# Mutating a minibinder against a DUF4136 domain protein

Target, a DUF4136 domain-containing protein from Fodinibius salinus: MNKYSYTFALIISTFLITSCATTQDVSNEVRTKIFQEDYNKVFKTTVQTLSDGGYVISNADSETGLINTDYSQASEWEAFWTGDERTKVNAILSEQSGKTQIRLTVSVQKKDLLTGWQSENMTESKAQEYYEKLFSEISNNL

Starting binder, 88 residues: SKFILDDFLHREMWKLREAGFPKHPSPKQQMVIGKNFAAQFEKEFKEELRKAIEEGDEKEIEELLEVYVEANEFFAEKFEILEEMIKQ

Predicted structure:
């Protein structure tokens, strides 16, 4: 591996790391909450809260801390006002300094008449409403 | 501007879900729902516009007026559809 190839590989690696960290830092403030309760209680409560909220749990693995849902779709009458929309929730739980951290990922898709389901770039306000609602529901059930 | 139609509609729809509104409202019931959405939108728009005028925020005023035009067109279109459904 010559000098320029090694230098090029280093620059690419640095760029990728910086991009991931920057995106996560902005998203993490809204997507992350630390709970004082123990890991097992928070994990079970999160699964129950999502299920009670109308999400179908596709995966819940307490060893990895992963919880995934299927897409939950707006009904026909709701879609008349909000458009065809579906939402999926993923959670990663971890133990942080004797507390429990949840990082959520809310995926929203709108149905475009020509191209089908497309991921939505939510406004900061809409994103905050989704995440705050979910965390509040989890908190209330703890 | 934080005040946008899509966010407003989702917030109001969420309130209806929490209140236990019928799962299959008739076109007449949807007309009532839509009229309440429009009334609440008008109220919030006026408050946001009042704040923007008071602050002298001309960019926000311009954005709010654009949202107002968008919303009026949206509601007019939805009410026209519902009126036709009610006639059938």
């Amino acid at each position: 591996m010559n000098k320029y190839s090694y230098t090029f590989a280093l620059i690419i690696s640095t760029f990728l790391i910086t991009s991931c960290a920057t995106t996560q830092d902005v998203s993490n403030e809204v997507r992350t909450k630390i709970f004082q309760e123990d890991y097992n209680k928070v994990f079970k409560t999160t699964v129950q809260t999502l299920s009670d909220g109308g999400y179908v749990i596709s995966n819940a693995d307490s060893e990895t801390g992963l919880i995934n849902t299927d897409y939950s779709q707006a009904s026909e009458w709701e879609a008349f006002w909000t458009g065809d929309e579906r939402t999926k929730v993923n959670a990663i739980l971890s133990e942080q300094s004797g507390k429990t951290q949840i990082r959520l990922t809310v995926s929203v898709q709108k149905k475009d008449l020509l191209t089908g389901w497309q991921s939505e770039n939510m406004t900061e306000s809409k994103a905050q409403e989704y995440y705050e609602k979910l965390f509040s529901e989890i908190s209330n059930n703890l | 501007s934080k005040f946008i139609l899509d966010d407003f509609l989702h917030r109001e729809m969420w309130k209806l879900r929490e209140a236990g509104f019928p799962k299959h409202p008739s076109p007449k019931q949807q007309m009532v729902i839509g009229k309440n959405f429009a009334a609440q939108f008008e109220k919030e728009f006026k408050e946001e516009l009042r704040k923007a005028i008071e602050e002298g925020d001309e960019k926000e005023i311009e954005e709010l007026l654009e949202v107002y035009v968008e919303a009026n067109e949206f509601f007019a279109e939805k009410f026209e559809i519902l009126e036709e459904m009610i006639k059938q």

The site included a helical aromatic patch on the target (W77, F80 and W81, beside E78 and T82) and a more polar region (E85, K110, E120, T123, K126, E129, Y130 and K133). Binder helix 1 spanned both, while helices 2 and 3 met the aromatics. All structures and outcomes here were predicted by computer, and binding was never measured. Each round mutated the template, meaning the best design so far.

## Round 1: L9M, R17I

In binder helix 1, L9 grazed target W81 and T82, and R17 formed a salt bridge with E78. Together, L9M and R17I were a predicted improvement for binding, and both were kept. M9 rested against W81, I17 against E78, and binder H10 gained a hydrogen bond to K126. Added nonpolar contact may have outweighed the lost salt bridge.

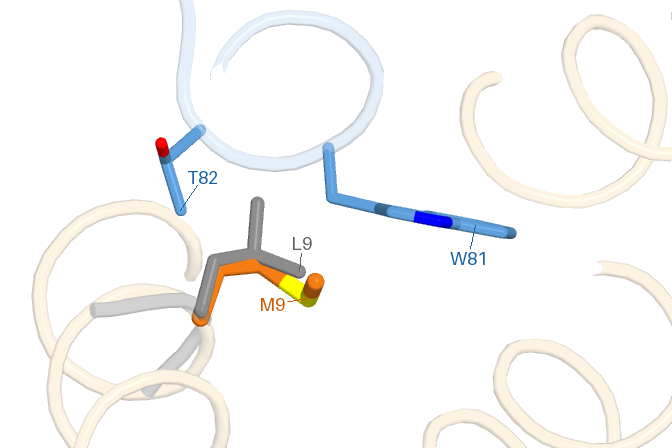
L9M beside target W81 and T82, with the old side chain gray, the new one orange and target residues blue. In every panel, a dashed line is a polar contact in that particular model; the discussion ignores those that don't recur across predictions.

## Round 2: L16A, I33L

Binder L16 (helix 1) brushed target W77, and I33 (helix 2) brushed W77 and W81. With L16A and I33L, the modelled binder may well bind more avidly, so both entered the template. A16 made no lasting contact, but L33 settled against W77, as did binder I17, F21 and Q30. The pair probably let the binder close around that tryptophan.

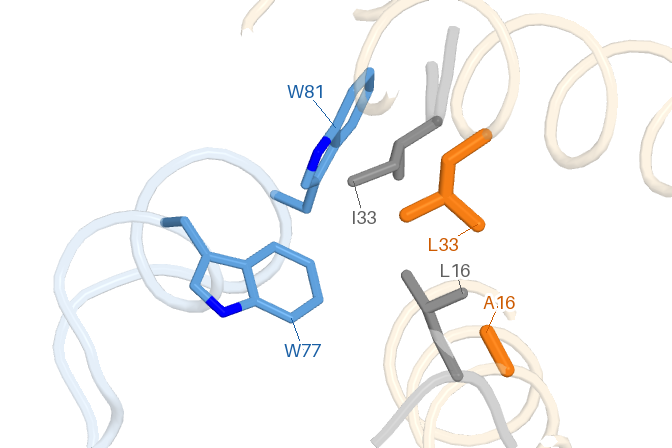
I33L and L16A with target W77 and W81.

## Round 3: R11L, L82H

Binder R11 (helix 1) lay against target E129, and L82 (helix 3) against F80 and W81. If tested, R11L with L82H would be expected to fall far behind the template. Both new residues kept those partners, but binder H10 shifted toward Y130, losing contact with T82 and E85 and its hydrogen bond to K126. Removing a positive charge near E129 or placing a polar ring against the aromatics could be responsible.

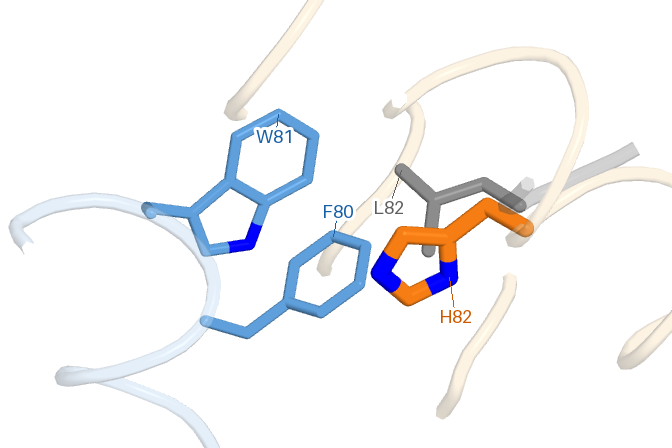
L82H with target F80 and W81.

## Round 4: W14F, F74H, E80R

Binder W14 (helix 1) contacted target E129, Y130 and K133. In helix 3, F74 touched W81, while E80 had no regular partner. The variant carrying W14F, F74H and E80R was predicted to bind much more weakly and was dropped. It could not be placed reliably on the target. Histidine may be too polar beside W81, but no mutation was isolated.

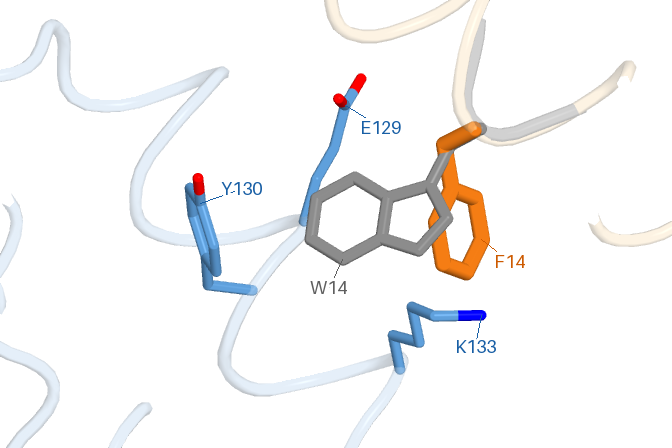
W14F overlaid on the template's pose, with target E129, Y130 and K133.

## Round 5: M9L

M9L restored the starting residue where binder M9 leaned on target W81. Predicted binding improved, and the reversion was kept. L9 only skimmed W81 and T82, while the H10 hydrogen bond to target K126 and the Q30 contact with W77 disappeared, so contacts did not explain the gain. The result hinted that R17I had driven round 1.

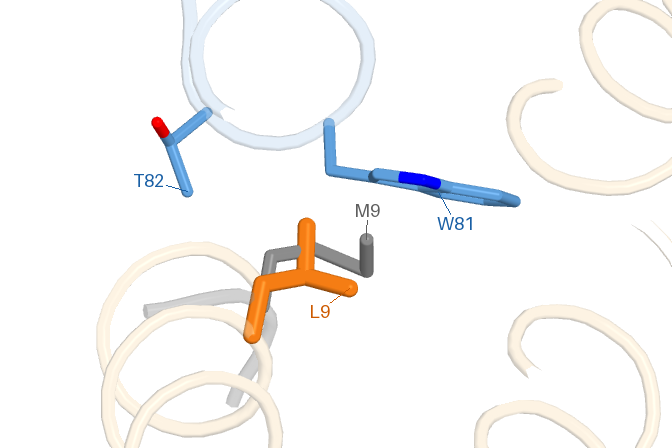
M9L with target W81 and T82.

## Round 6: D7H, M13E, Q30S

Binder D7 (helix 1) hydrogen-bonded to target T123, and Q30 (helix 2) to W81. M13 (helix 1) nestled among W77, E78, W81 and T82. D7H, M13E and Q30S were a large predicted setback and were discarded. No dependable pose emerged. A glutamate between tryptophans and near E78 was a plausible liability, as was altering both hydrogen-bonding residues.

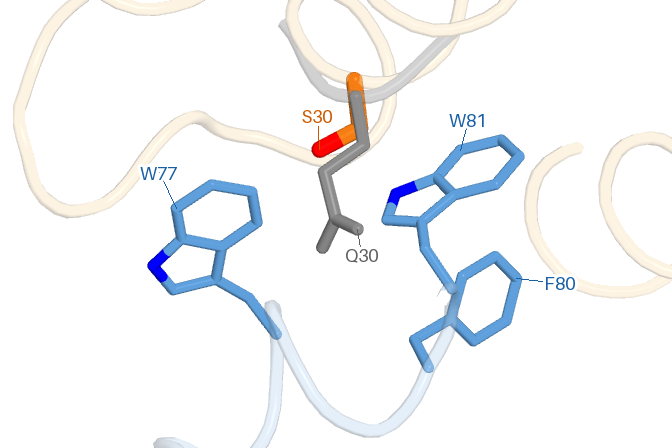
Q30S overlaid on the template's pose, with target W77, F80 and W81.

## Round 7: D7S, L9Q, F37M

Binder D7 bonded to target T123, L9 sat at the edge of W81 and T82, and F37 (helix 2) pressed on W81. With D7S, L9Q and F37M, the binder was expected to bind far less avidly, and the template stood. Q9 and M37 kept similar contacts, but S7 merely grazed T123, S125 and K126. The missing hydrogen bond may have contributed.

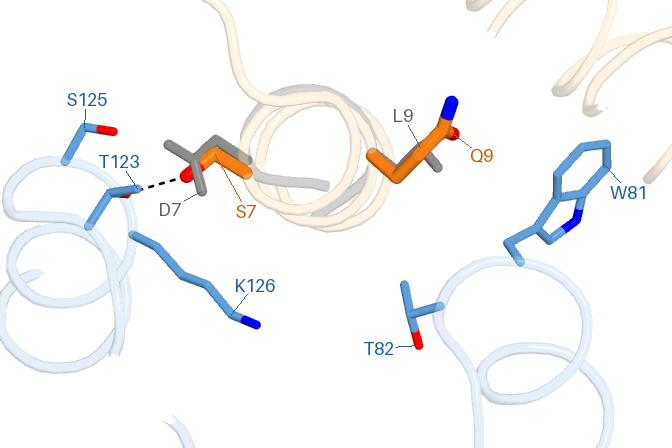
D7S and L9Q with target W81, T82, T123, S125 and K126.

## Round 8: W14F, F37W

Binder W14 covered target E129, Y130 and K133, and F37 met W81. W14F with F37W was predicted to come out behind the template. F14 retained only K133, W37 stayed on W81, and binder M13 lost T82. The bulkier W37 may have shifted the fit, though the two mutations could not be separated.

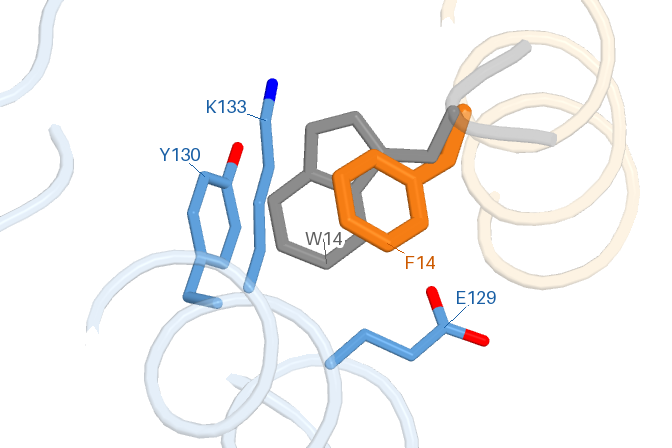
W14F with target E129, Y130 and K133.

## Round 9: H10A, W14D, F37V

Binder H10 (helix 1) hydrogen-bonded to target E85 and touched T82 and K126, while W14 lay by Y130 and F37 by W81. The H10A, W14D and F37V variant showed far weaker computed binding and was set aside. Its placement was uncertain. Replacing these rings with small side chains presumably removed too much surface, and D14 would bring a negative charge near E129.

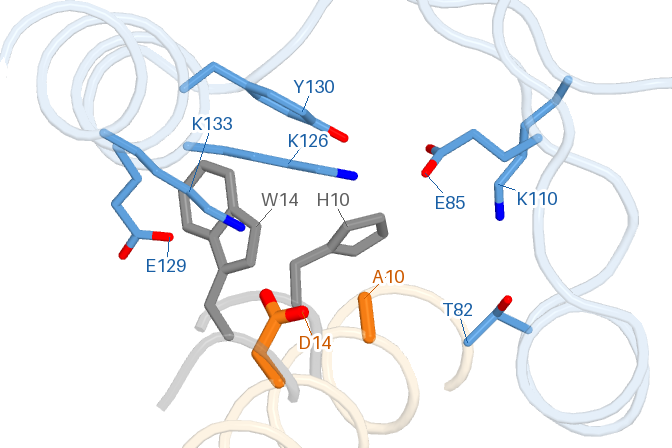
H10A and W14D with target T82, E85, K110, K126, E129, Y130 and K133.

## Round 10: K78D

Binder K78 (helix 3) lay along target F80 and W81 and hydrogen-bonded to the F80 backbone. K78D alone severely impaired predicted binding and was not kept. No trustworthy complex was obtained. Aspartate is short and cannot donate a hydrogen bond to a backbone carbonyl, so it probably filled neither of lysine's roles.

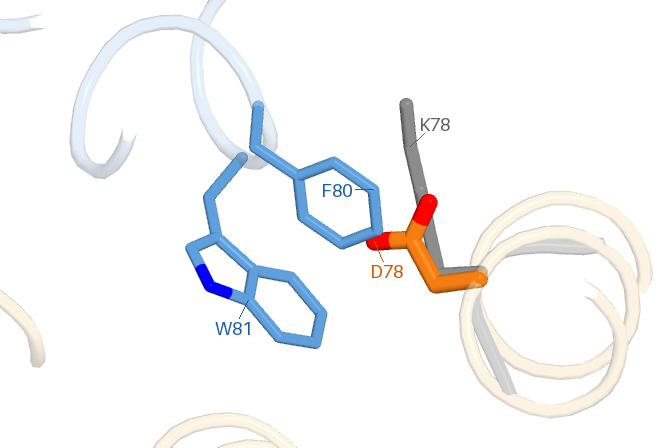
K78D overlaid on the template's pose, with target F80 and W81.

## Round 11: D7Q, F75V

Binder D7 bonded to target T123, and F75 (helix 3) rested on W81. D7Q and F75V were a major setback for predicted binding, leaving the template unchanged. The pose was unresolved. Glutamine may not reproduce aspartate's short, charged hydrogen bond, and valine would cover less of W81.

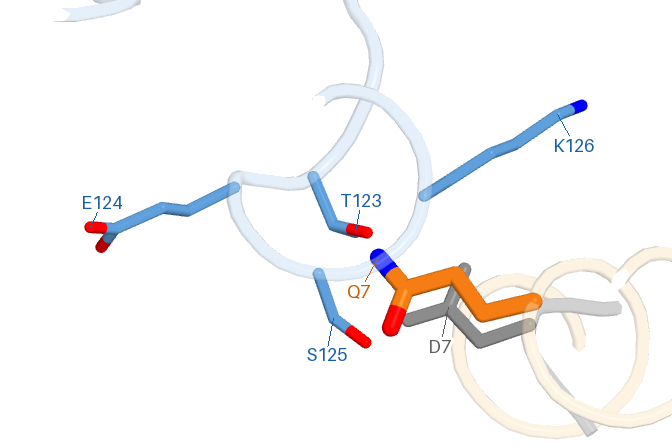
D7Q overlaid on the template's pose, with target T123, E124, S125 and K126.

## Round 12: L9M, Q30E

Binder L9 lightly touched target W81 and T82, and Q30 hydrogen-bonded to W81. With L9M and Q30E, modelled binding was much weaker, and neither was retained. Yet M9 engaged W81, E30 kept the hydrogen bond, and binder I17 regained E78. Methionine had been less favorable in round 5, and partly burying a charge at position 30 may have added to the cost.

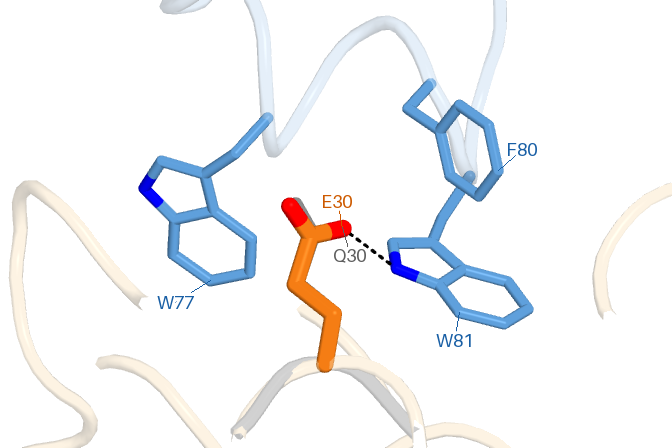
Q30E with target W77, F80 and W81.

## Round 13: I17L, F21Y, K78R

Binder I17 and the loop residue F21 flanked target W77, while K78 held F80 and W81. I17L, F21Y and K78R were expected to finish behind the template. All kept their contacts, including R78's backbone hydrogen bond, and binder Q30 regained W77. The contacts left this decline unexplained.

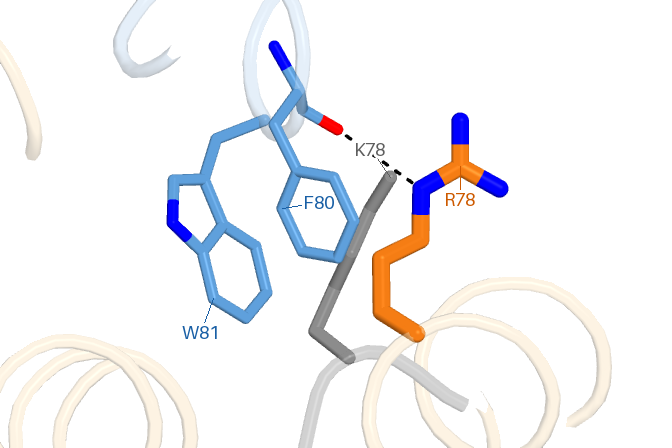
K78R with target F80 and W81.

## Round 14: D6Q, W14Y, I17R

Binder D6 (helix 1) formed salt bridges with target K110 and K126, despite nearby E120. W14 touched E129, Y130 and K133, and I17 touched W77. The D6Q, W14Y and I17R variant had far weaker predicted binding and was rejected. No convincing pose was found. Neutral glutamine cannot form salt bridges, a likely cost, and arginine may also have suited W77 less well than isoleucine.

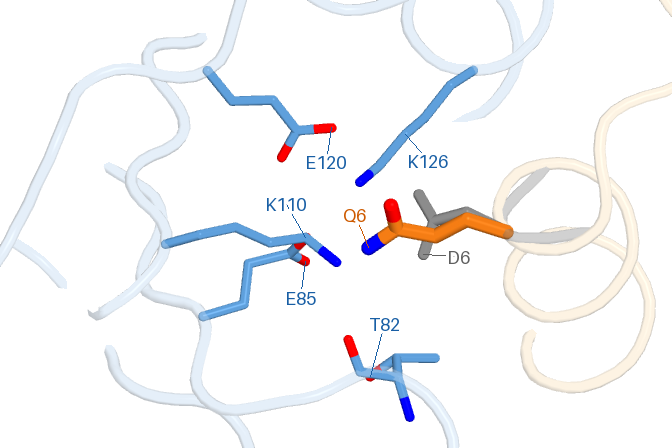
D6Q overlaid on the template's pose, with target T82, E85, K110, E120 and K126.

## Round 15: W14F, K28R, Q30N

Binder W14 lay across target E129, Y130 and K133. In helix 2, K28 had no consistent partner and Q30 hydrogen-bonded to W81. With W14F, K28R and Q30N, predicted binding improved, and all were adopted. F14 kept tryptophan's partners, R28 stayed off the target, and N30 both bonded to and rested on W81, although binder M13 lost that ring. The shorter amide may fit more snugly, but no mutation could be credited alone. The losses in rounds 4 and 8 now seemed more likely to involve W14F's companions.

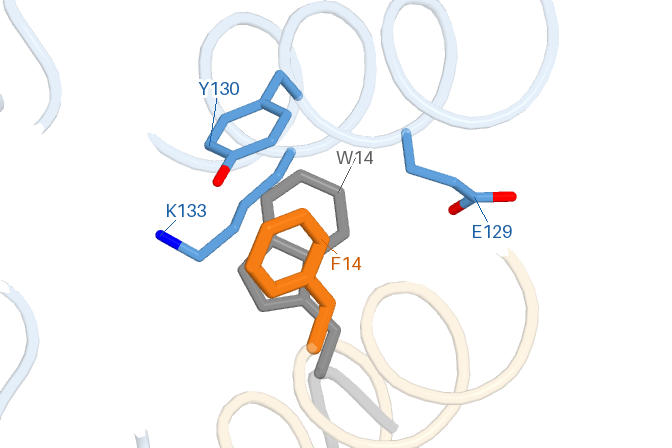
W14F with target E129, Y130 and K133.

## Round 16: K78H

Binder K78 still lay against target F80 and W81 and bonded to the F80 backbone. K78H was a large predicted setback and was discarded. The variant had no reliable placement. Histidine, shorter and mostly neutral, probably could not match lysine's reach or its charge beside the aromatic rings.

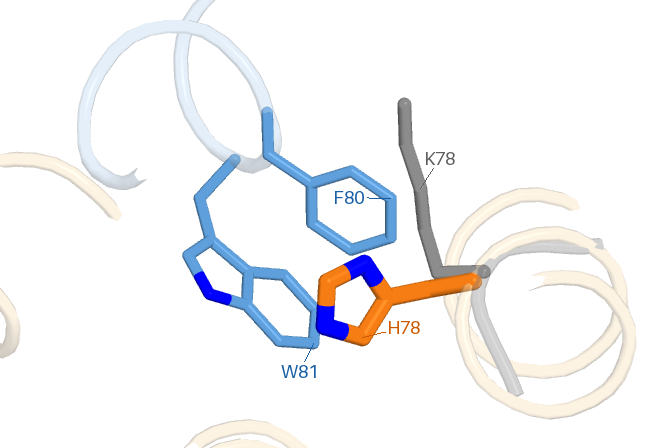
K78H overlaid on the template's pose, with target F80 and W81.

## The design and its interface

The best design came from round 15: SKFILDDFLHREMFKAIEAGFPKHPSPRQNMVLGKNFAAQFEKEFKEELRKAIEEGDEKEIEELLEVYVEANEFFAEKFEILEEMIKQ

It carried W14F, L16A, R17I, K28R, Q30N and I33L. Its predicted binding was far better than the starting binder's, and its interface was modelled with confidence.

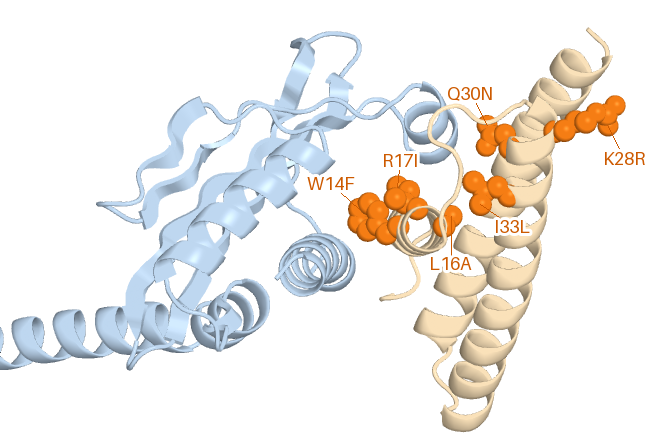
The whole final complex, with the target pale blue, the binder pale orange and side chains that differ from the start as orange spheres.

The predictions favored nonpolar cover for the target's aromatics: binder M13, I17, F21, P25 and L33 around W77; F37, F74 and F75 on W81; I81 on F80; and L82 on both F80 and W81. They favored a neutral amide at binder position 30 to hydrogen-bond with W81. The clearest preference was lysine at 78, where aspartate and histidine each caused a large predicted loss alone. Leucine was preferred to methionine at 9.

Across the polar region, the favored binder residues were D6 for target K110 and K126, D7 for T123, H10 for E85, R11 beside E129, and an aromatic, F or W, at 14 against Y130 and K133. The predictions argued against acidic residues at binder positions 13, 14, 30 and 78, histidine at 74 or 82, smaller side chains at 10, 37 or 75, and replacing D6 or D7. Except at position 78, these warnings came from combined mutations and remain tentative.